# Designing a minibinder for a phage DUF2591 protein

A tryptophan, with its broad double ring, sits on a strand of our target, a DUF2591 domain-containing protein from unclassified Caudoviricetes. Here an 87-residue minibinder meets that stretch of sheet with a loop and two helices.

Target sequence: MSEMVEAPVSELEGPALDWAVANVELITVGIAEPQYENGYRVYQTFCRVDYKYSPSTDWSLCGPLIEKHIDGFGSLAGRTEWEAYCWGSEVTRATLYFEQGPNPLIAACRAIVAAKLGDTVMVPKELC

Starting binder: NSSGGPVKSDEQLIRAAILSLRGRILRGQIDIDDIIEKVRMLFALAKDLERLYNALQEVVEEYLKDPALRAELARRIREVYEEAKAQ

The two are predicted to dock like this:
Amino acid sequence: MSEMVEAPVSELEGPALDWAVANVELITVGIAEPQYENGYRVYQTFCRVDYKYSPSTDWSLCGPLIEKHIDGFGSLAGRTEWEAYCWGSEVTRATLYFEQGPNPLIAACRAIVAAKLGDTVMVPKELC
Amino acid sequence: NSSGGPVKSDEQLIRAAILSLRGRILRGQIDIDDIIEKVRMLFALAKDLERLYNALQEVVEEYLKDPALRAELARRIREVYEEAKAQ
Repeated sequence: MSEMVEAPVSELEGPALDWAVANVELITVGIAEPQYENGYRVYQTFCRVDYKYSPSTDWSLCGPLIEKHIDGFGSLAGRTEWEAYCWGSEVTRATLYFEQGPNPLIAACRAIVAAKLGDTVMVPKELC
Repeated sequence: NSSGGPVKSDEQLIRAAILSLRGRILRGQIDIDDIIEKVRMLFALAKDLERLYNALQEVVEEYLKDPALRAELARRIREVYEEAKAQ
């Protein structure tokens, strides 16, 4: 049983962020040991083969999420951060959420997690 | 280190509106009814309606090249703005 910690969504990155995105999408994922042969921590299993689940670094995984969830994003001249916007839950659809990140994937993933799960989430401590 | 979360200021809201509308136009995603639904939601959140209105119209004028779509979207945005002002 993994120990869980509460983490601010705006600070999530890497495997912790990938885990949180899986929870939004209701995707069953596993957590690999740090020394796992392929060097990944969050994975899906299909037909007894483990595949890295990394929407925060993999455009092929993140692109569909952006199409499904993101209302707008981009960067502005003179800024180093990307911004992403996602409308909240069905109950709070008039409430817009935003997040920032060093690239579009991290910003988008954070915005999706914040809009659907809130400003903080529970993530396995070992992924932090 | 700007924290994320719910949009709370007109500055952030107007920035979101610009990025969203510009992005849709540049990607060719011009579903006017969907855009207007989102614009109505933005006006419901904004405190400075005129500032938001001007920002949206500037994006339409700057980026939307099709004259017929530009005129229609500009007209629909004005209608939503006038409705919001009346409340």

The structures and binding outcomes are all computed estimates, and none has been measured. Each design makes one change to the binder and is compared with the running best, initially the starting sequence.

## p.Ala16Ile

Problem: Is binding better after p.Ala16Ile, or not?

Solution: Not; it's predicted to be worse. Ala16, in the binder's first helix, rests against the target's Tyr85. With isoleucine, the complex cannot be modelled reliably, perhaps because a branched side chain crowds that ring.

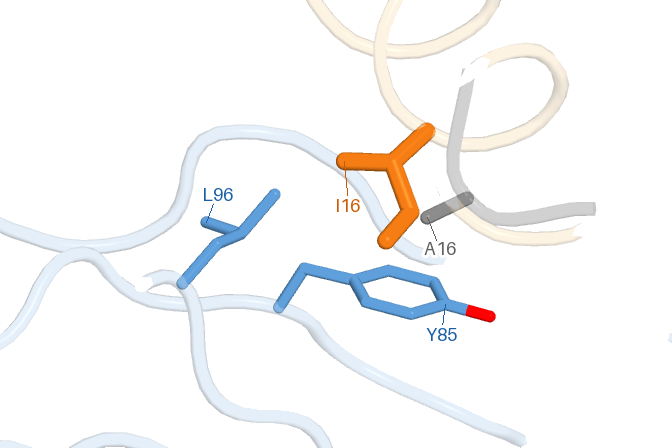
Position 16 in p.Ala16Ile beside target Tyr85 and Leu96, with the old side chain gray, the new one orange and target residues blue. Throughout, dashed lines are the polar contacts of just the one model drawn; the text follows the consensus of the predictions, so the two can differ.

## p.Arg15Thr

Problem: Could you tell me whether p.Arg15Thr improves affinity?

Solution: No, predicted affinity is about steady, so arginine stays. In the first helix, Arg15 touches the target's Leu76 and forms a salt bridge with its Glu83. Threonine gives up the bridge but keeps Leu76 and meets Tyr85, which may compensate.

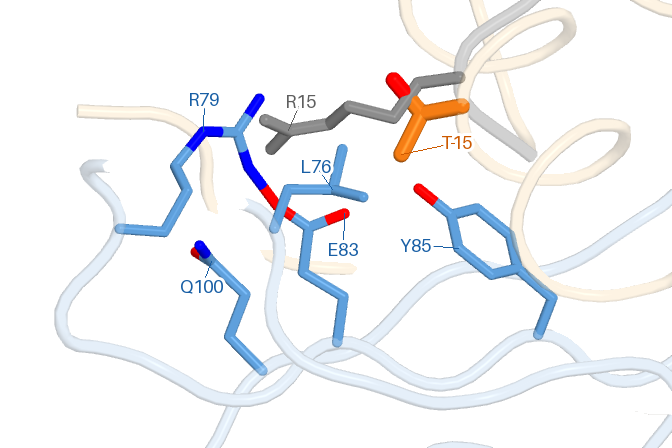
The p.Arg15Thr change near target Leu76, Glu83 and Tyr85.

## p.Asn1Ser

Problem: I'm curious: does p.Asn1Ser leave the target bound more firmly?

Solution: Yes, more firmly in the model, making this the running best. Neither residue at the tip of the binder's opening loop keeps a lasting contact with the target, so the contacts don't explain the gain.

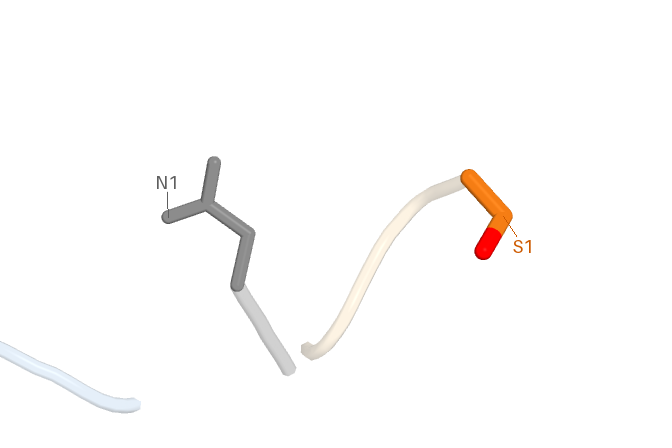
The p.Asn1Ser change, with the old binder laid onto the new pose and no target residue close enough to draw.

## p.Glu11Asp

Problem: Does p.Glu11Asp represent an improvement in binding?

Solution: Yes, a predicted improvement, and it is carried forward. Neither acid at this first-helix position touches the target consistently. The binder's Leu19 trades the target's Glu83 for Leu76, a better hydrophobic match, though its Arg15 nears the like-charged target Arg79. Any benefit is probably indirect.

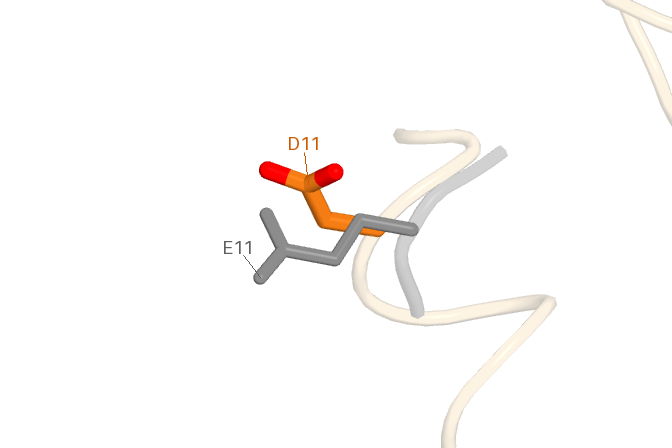
The p.Glu11Asp change, with no target residue close enough to draw.

## p.Ala16Gly

Problem: Would p.Ala16Gly hurt the binder's grip?

Solution: Yes, it is expected to weaken it. Without alanine's methyl group, position 16 only grazes the target's Tyr85 and Leu96. New polar contacts appear elsewhere, but the binder's Arg15 and Leu19 both leave the target's Leu76, which may be the greater cost here.

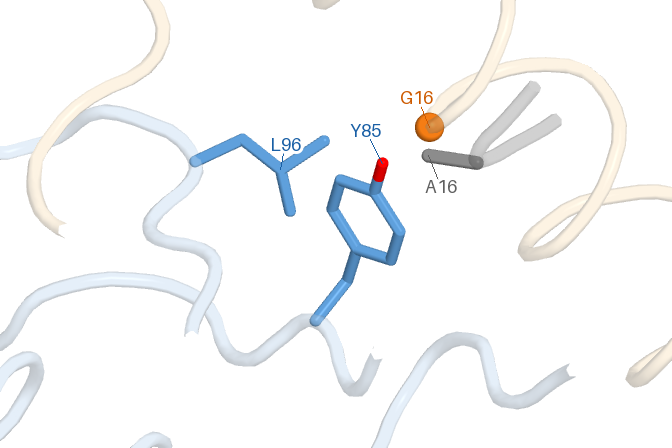
The p.Ala16Gly change beside target Tyr85 and Leu96.

## p.Ser20Ala

Problem: I'm worried p.Ser20Ala might wreck binding. Should I be?

Solution: Yes, binding is predicted to worsen. Ser20, in the first helix, hydrogen-bonds to the side chain and backbone of the target's Asp71. Alanine still touches that residue but has no hydroxyl, likely leaving the acid less well satisfied.

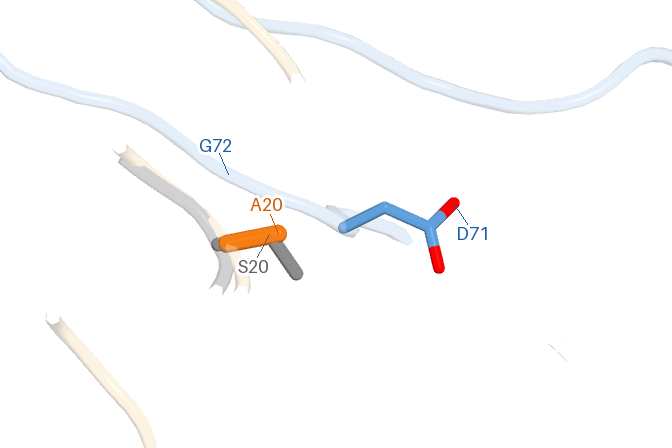
The p.Ser20Ala change beside target Asp71 and Gly72.

## p.Leu19Ile

Problem: Is binding better after p.Leu19Ile?

Solution: No, it's predicted to be far worse. Leu19 reaches from the first helix to the target's Phe73, Gly74, Leu76 and Tyr85. Isoleucine meets only Gly72 and Tyr85, and the whole binder shifts. Branching next to the backbone seems a poor fit for this patch.

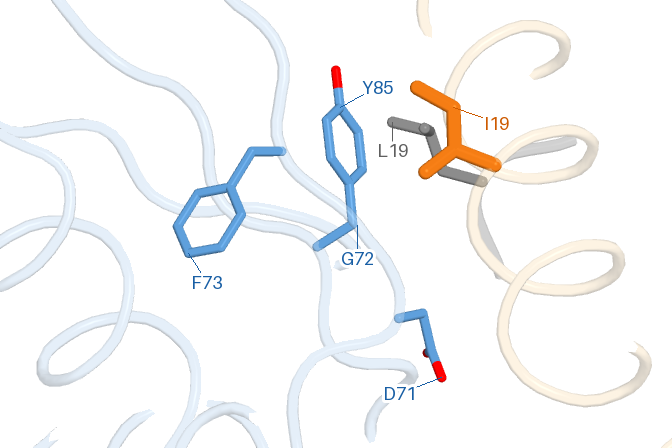
The p.Leu19Ile change near target Gly72, Phe73 and Tyr85, with the old binder laid onto the new pose.

## p.Leu45Ser

Problem: Would you tell me whether p.Leu45Ser improves affinity?

Solution: No, computed affinity drops sharply. Leu45, in the second helix, lies against the target's Trp87. Small, polar serine merely brushes Trp87 and Ala94, probably sacrificing useful hydrophobic cover for the ring.

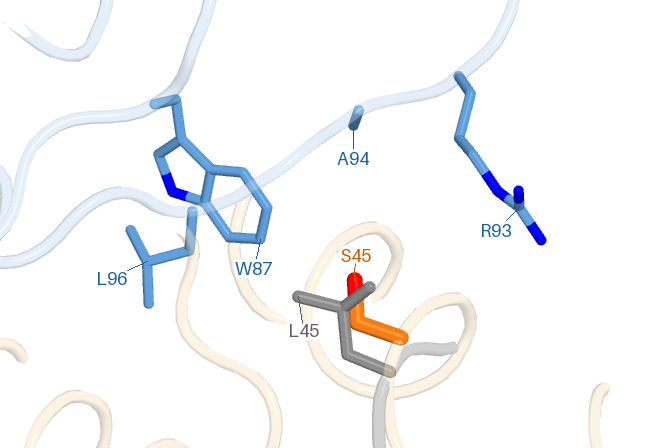
The p.Leu45Ser change beside target Trp87 and Ala94.

## p.Pro6Ser

Problem: I'd appreciate your insight: does p.Pro6Ser hold the target more firmly?

Solution: No, much less firmly by prediction. Pro6 nestles against the target's Thr95 and Tyr97, and serine yields no dependable bound arrangement. Proline's rigid ring may also steady its binder neighbours, Gly5 and Val7, which pair backbone to backbone with the target's strand.

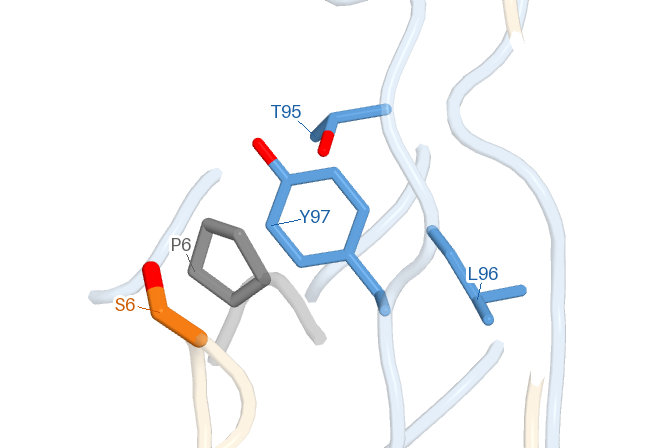
The p.Pro6Ser change near target Thr95, Leu96 and Tyr97.

## p.Gln12Arg

Problem: Is the p.Gln12Arg variant an improvement?

Solution: No, it's a large predicted regression. Gln12, early in the first helix, fits against the target's Tyr85 and Phe98. With arginine, the binder's placement becomes uncertain; a longer, charged side chain may not fit there.

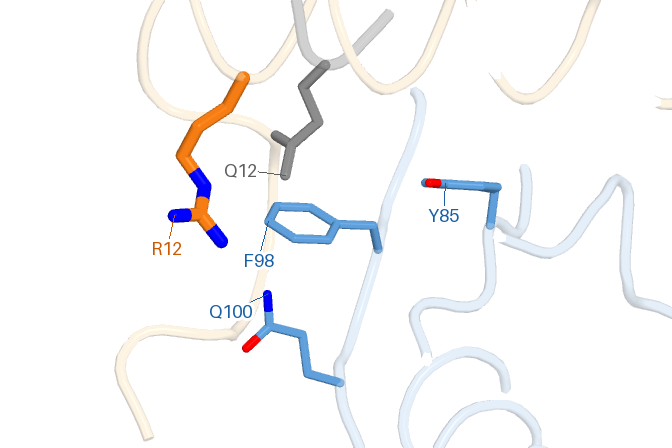
The p.Gln12Arg change near target Tyr85, Phe98 and Gln100.

## p.Gln12Tyr

Problem: Would p.Gln12Tyr hurt the grip on the target?

Solution: Yes, it is expected to weaken it greatly. Glutamine's contacts with the target's Tyr85 and Phe98 again give way to an unreliable model. Tyrosine is neutral, so size is the likelier problem shared with arginine.

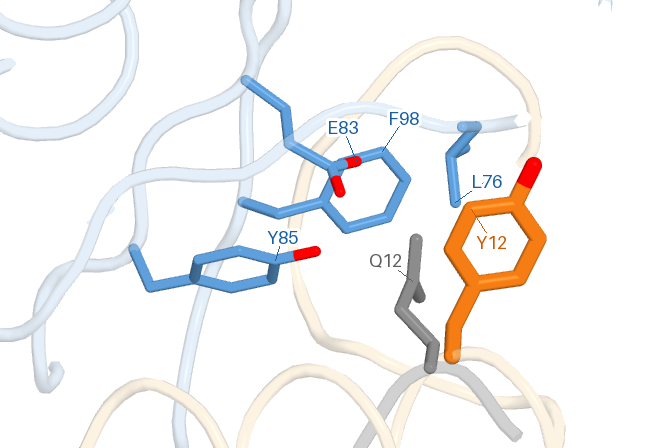
The p.Gln12Tyr change near target Tyr85 and Phe98.

## p.Leu42Tyr

Problem: Should I worry that p.Leu42Tyr will wreck binding?

Solution: No, it's predicted to enhance it, and this becomes the running best. Leu42, in the second helix, leans on the target's Trp87. Tyrosine preserves that contact and adds a hydrogen bond to the target's Asp71. A ring tipped with a hydroxyl appears to suit both neighbours.

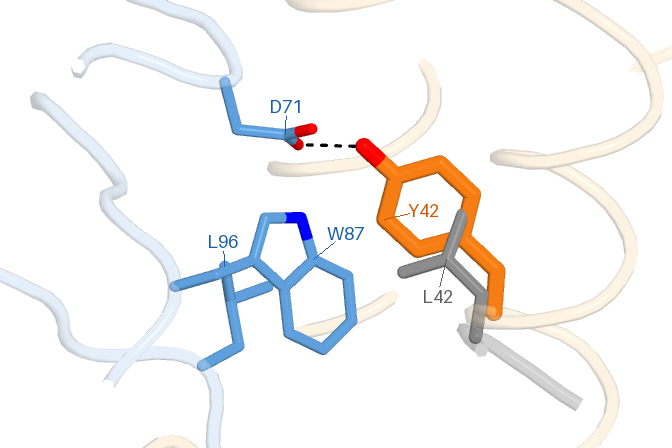
The p.Leu42Tyr change near target Asp71, Trp87 and Leu96.

## p.Ser20Gln

Problem: After p.Ser20Gln, is binding better or not?

Solution: Not; it's worse in the model. Glutamine hydrogen-bonds to the backbone and side chain of the target's Asp71, and the binder's Lys38 gains a salt bridge there, but serine's close packing is lost. Together with the alanine result, this suggests position 20 needs compactness as well as polarity.

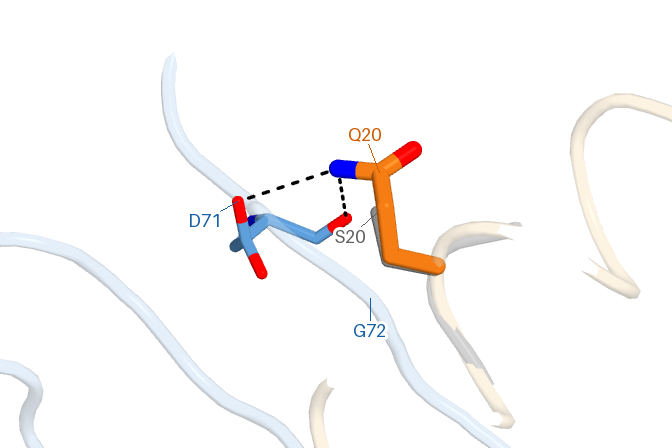
The p.Ser20Gln change beside target Asp71 and Gly72.

## p.Ala16Gly

Problem: Could you tell me whether p.Ala16Gly improves affinity now that the binder carries Tyr42?

Solution: Yes, predicted affinity improves, and glycine is kept. It again only skims the target's Tyr85, where alanine rested. This time the Leu76 contacts survive, the binder's Leu19 reaches target Gly72, and backbone hydrogen bonds link binder Gly5 to target Glu99 and binder Gln12 to target Tyr85. Perhaps, with Tyr42 in place, losing the methyl lets the helix settle closer.

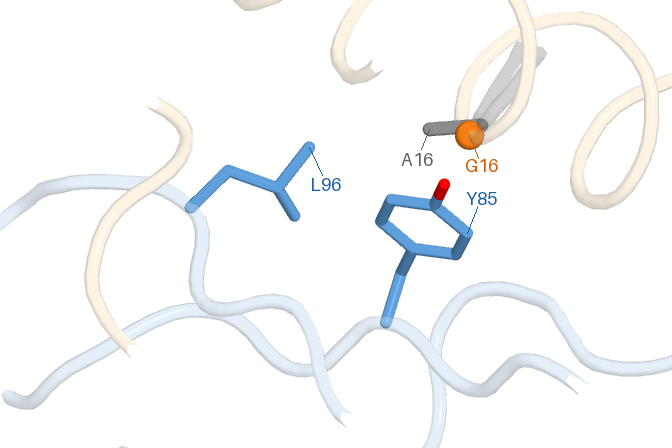
The p.Ala16Gly change next to target Tyr85 and Leu96.

## p.Arg15Phe

Problem: I'm curious whether p.Arg15Phe leaves the target more firmly bound.

Solution: No, the modelled hold is far weaker. Phenylalanine touches the target's Leu76, Glu83 and Tyr85 but cannot form arginine's salt bridge, and the binder's Leu19 loses Leu76. Threonine managed without the bridge in an earlier design, so the bulky ring may be the main trouble.

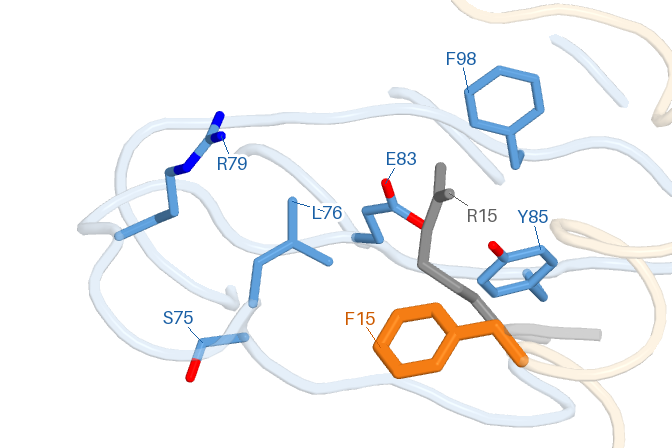
The p.Arg15Phe change near target Leu76, Glu83 and Tyr85.

## p.Arg15Asp

Problem: Does p.Arg15Asp represent an improvement?

Solution: No, a predicted regression. Arginine pairs with the target's Glu83 while sitting near its like-charged Arg79. Aspartate reverses this, pairing with Arg79 and facing Glu83. It keeps Leu76, but being short, it loses the packing against both charged residues, which may tip the balance.

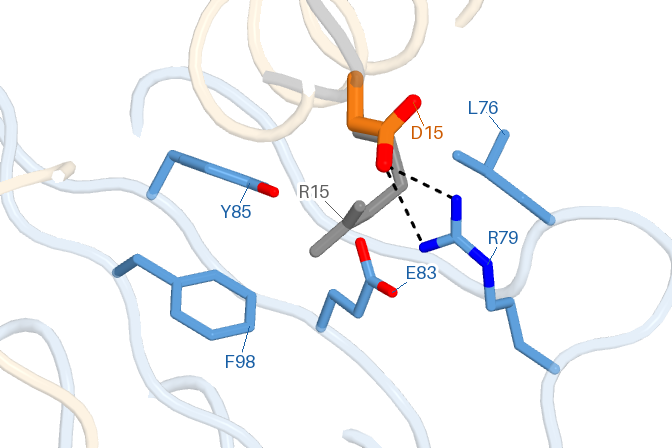
The p.Arg15Asp change near target Leu76, Arg79 and Glu83.

## p.Leu19Val

Problem: Would p.Leu19Val loosen the binder's grip?

Solution: Yes, it's predicted to. Valine retains the target's Gly72 and Phe73 but misses Gly74, Leu76 and Tyr85. Like isoleucine, it branches early and seems unable to cover the patch as leucine does.

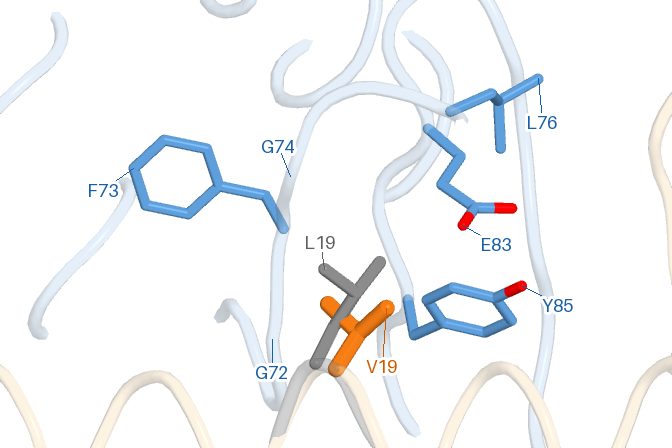
The p.Leu19Val change near target Gly72, Phe73, Leu76 and Tyr85.

## What this target wants

The best design combines p.Asn1Ser, p.Glu11Asp, p.Ala16Gly and p.Leu42Tyr. It is predicted to bind far better than the start, with a confidently modelled interface.

Final binder: SSSGGPVKSDDQLIRGAILSLRGRILRGQIDIDDIIEKVRMYFALAKDLERLYNALQEVVEEYLKDPALRAELARRIREVYEEAKAQ

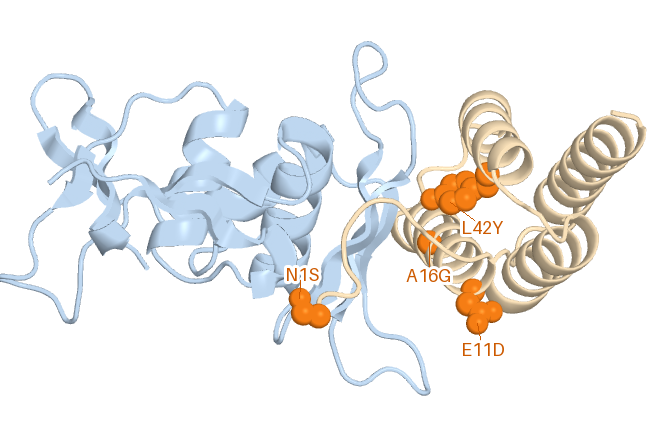
The final complex, with the target pale blue, the binder pale orange and side chains that differ from the start as orange spheres.

The predictions favor a binder loop that pairs with the target's Leu96 and Phe98, with proline at position 6 against target Tyr97. In the first helix, they favor glutamine at 12, leucine at 19 across the target's Gly72 to Leu76 stretch and Tyr85, and a compact serine at 20 for target Asp71. Position 16 should be tiny, with glycine preferred only once Tyr42 is present. Arginine suits position 15, though threonine appears tolerated.

In the second helix, the predictions favor hydrophobic cover for the target's Trp87 from Met41, Tyr42 and Leu45, with Tyr42 also bonding to target Asp71. They argue against extra bulk at binder positions 12 and 16, phenylalanine or aspartate at 15, early branching at 19, alanine or glutamine at 20, and serine at 6 or 45.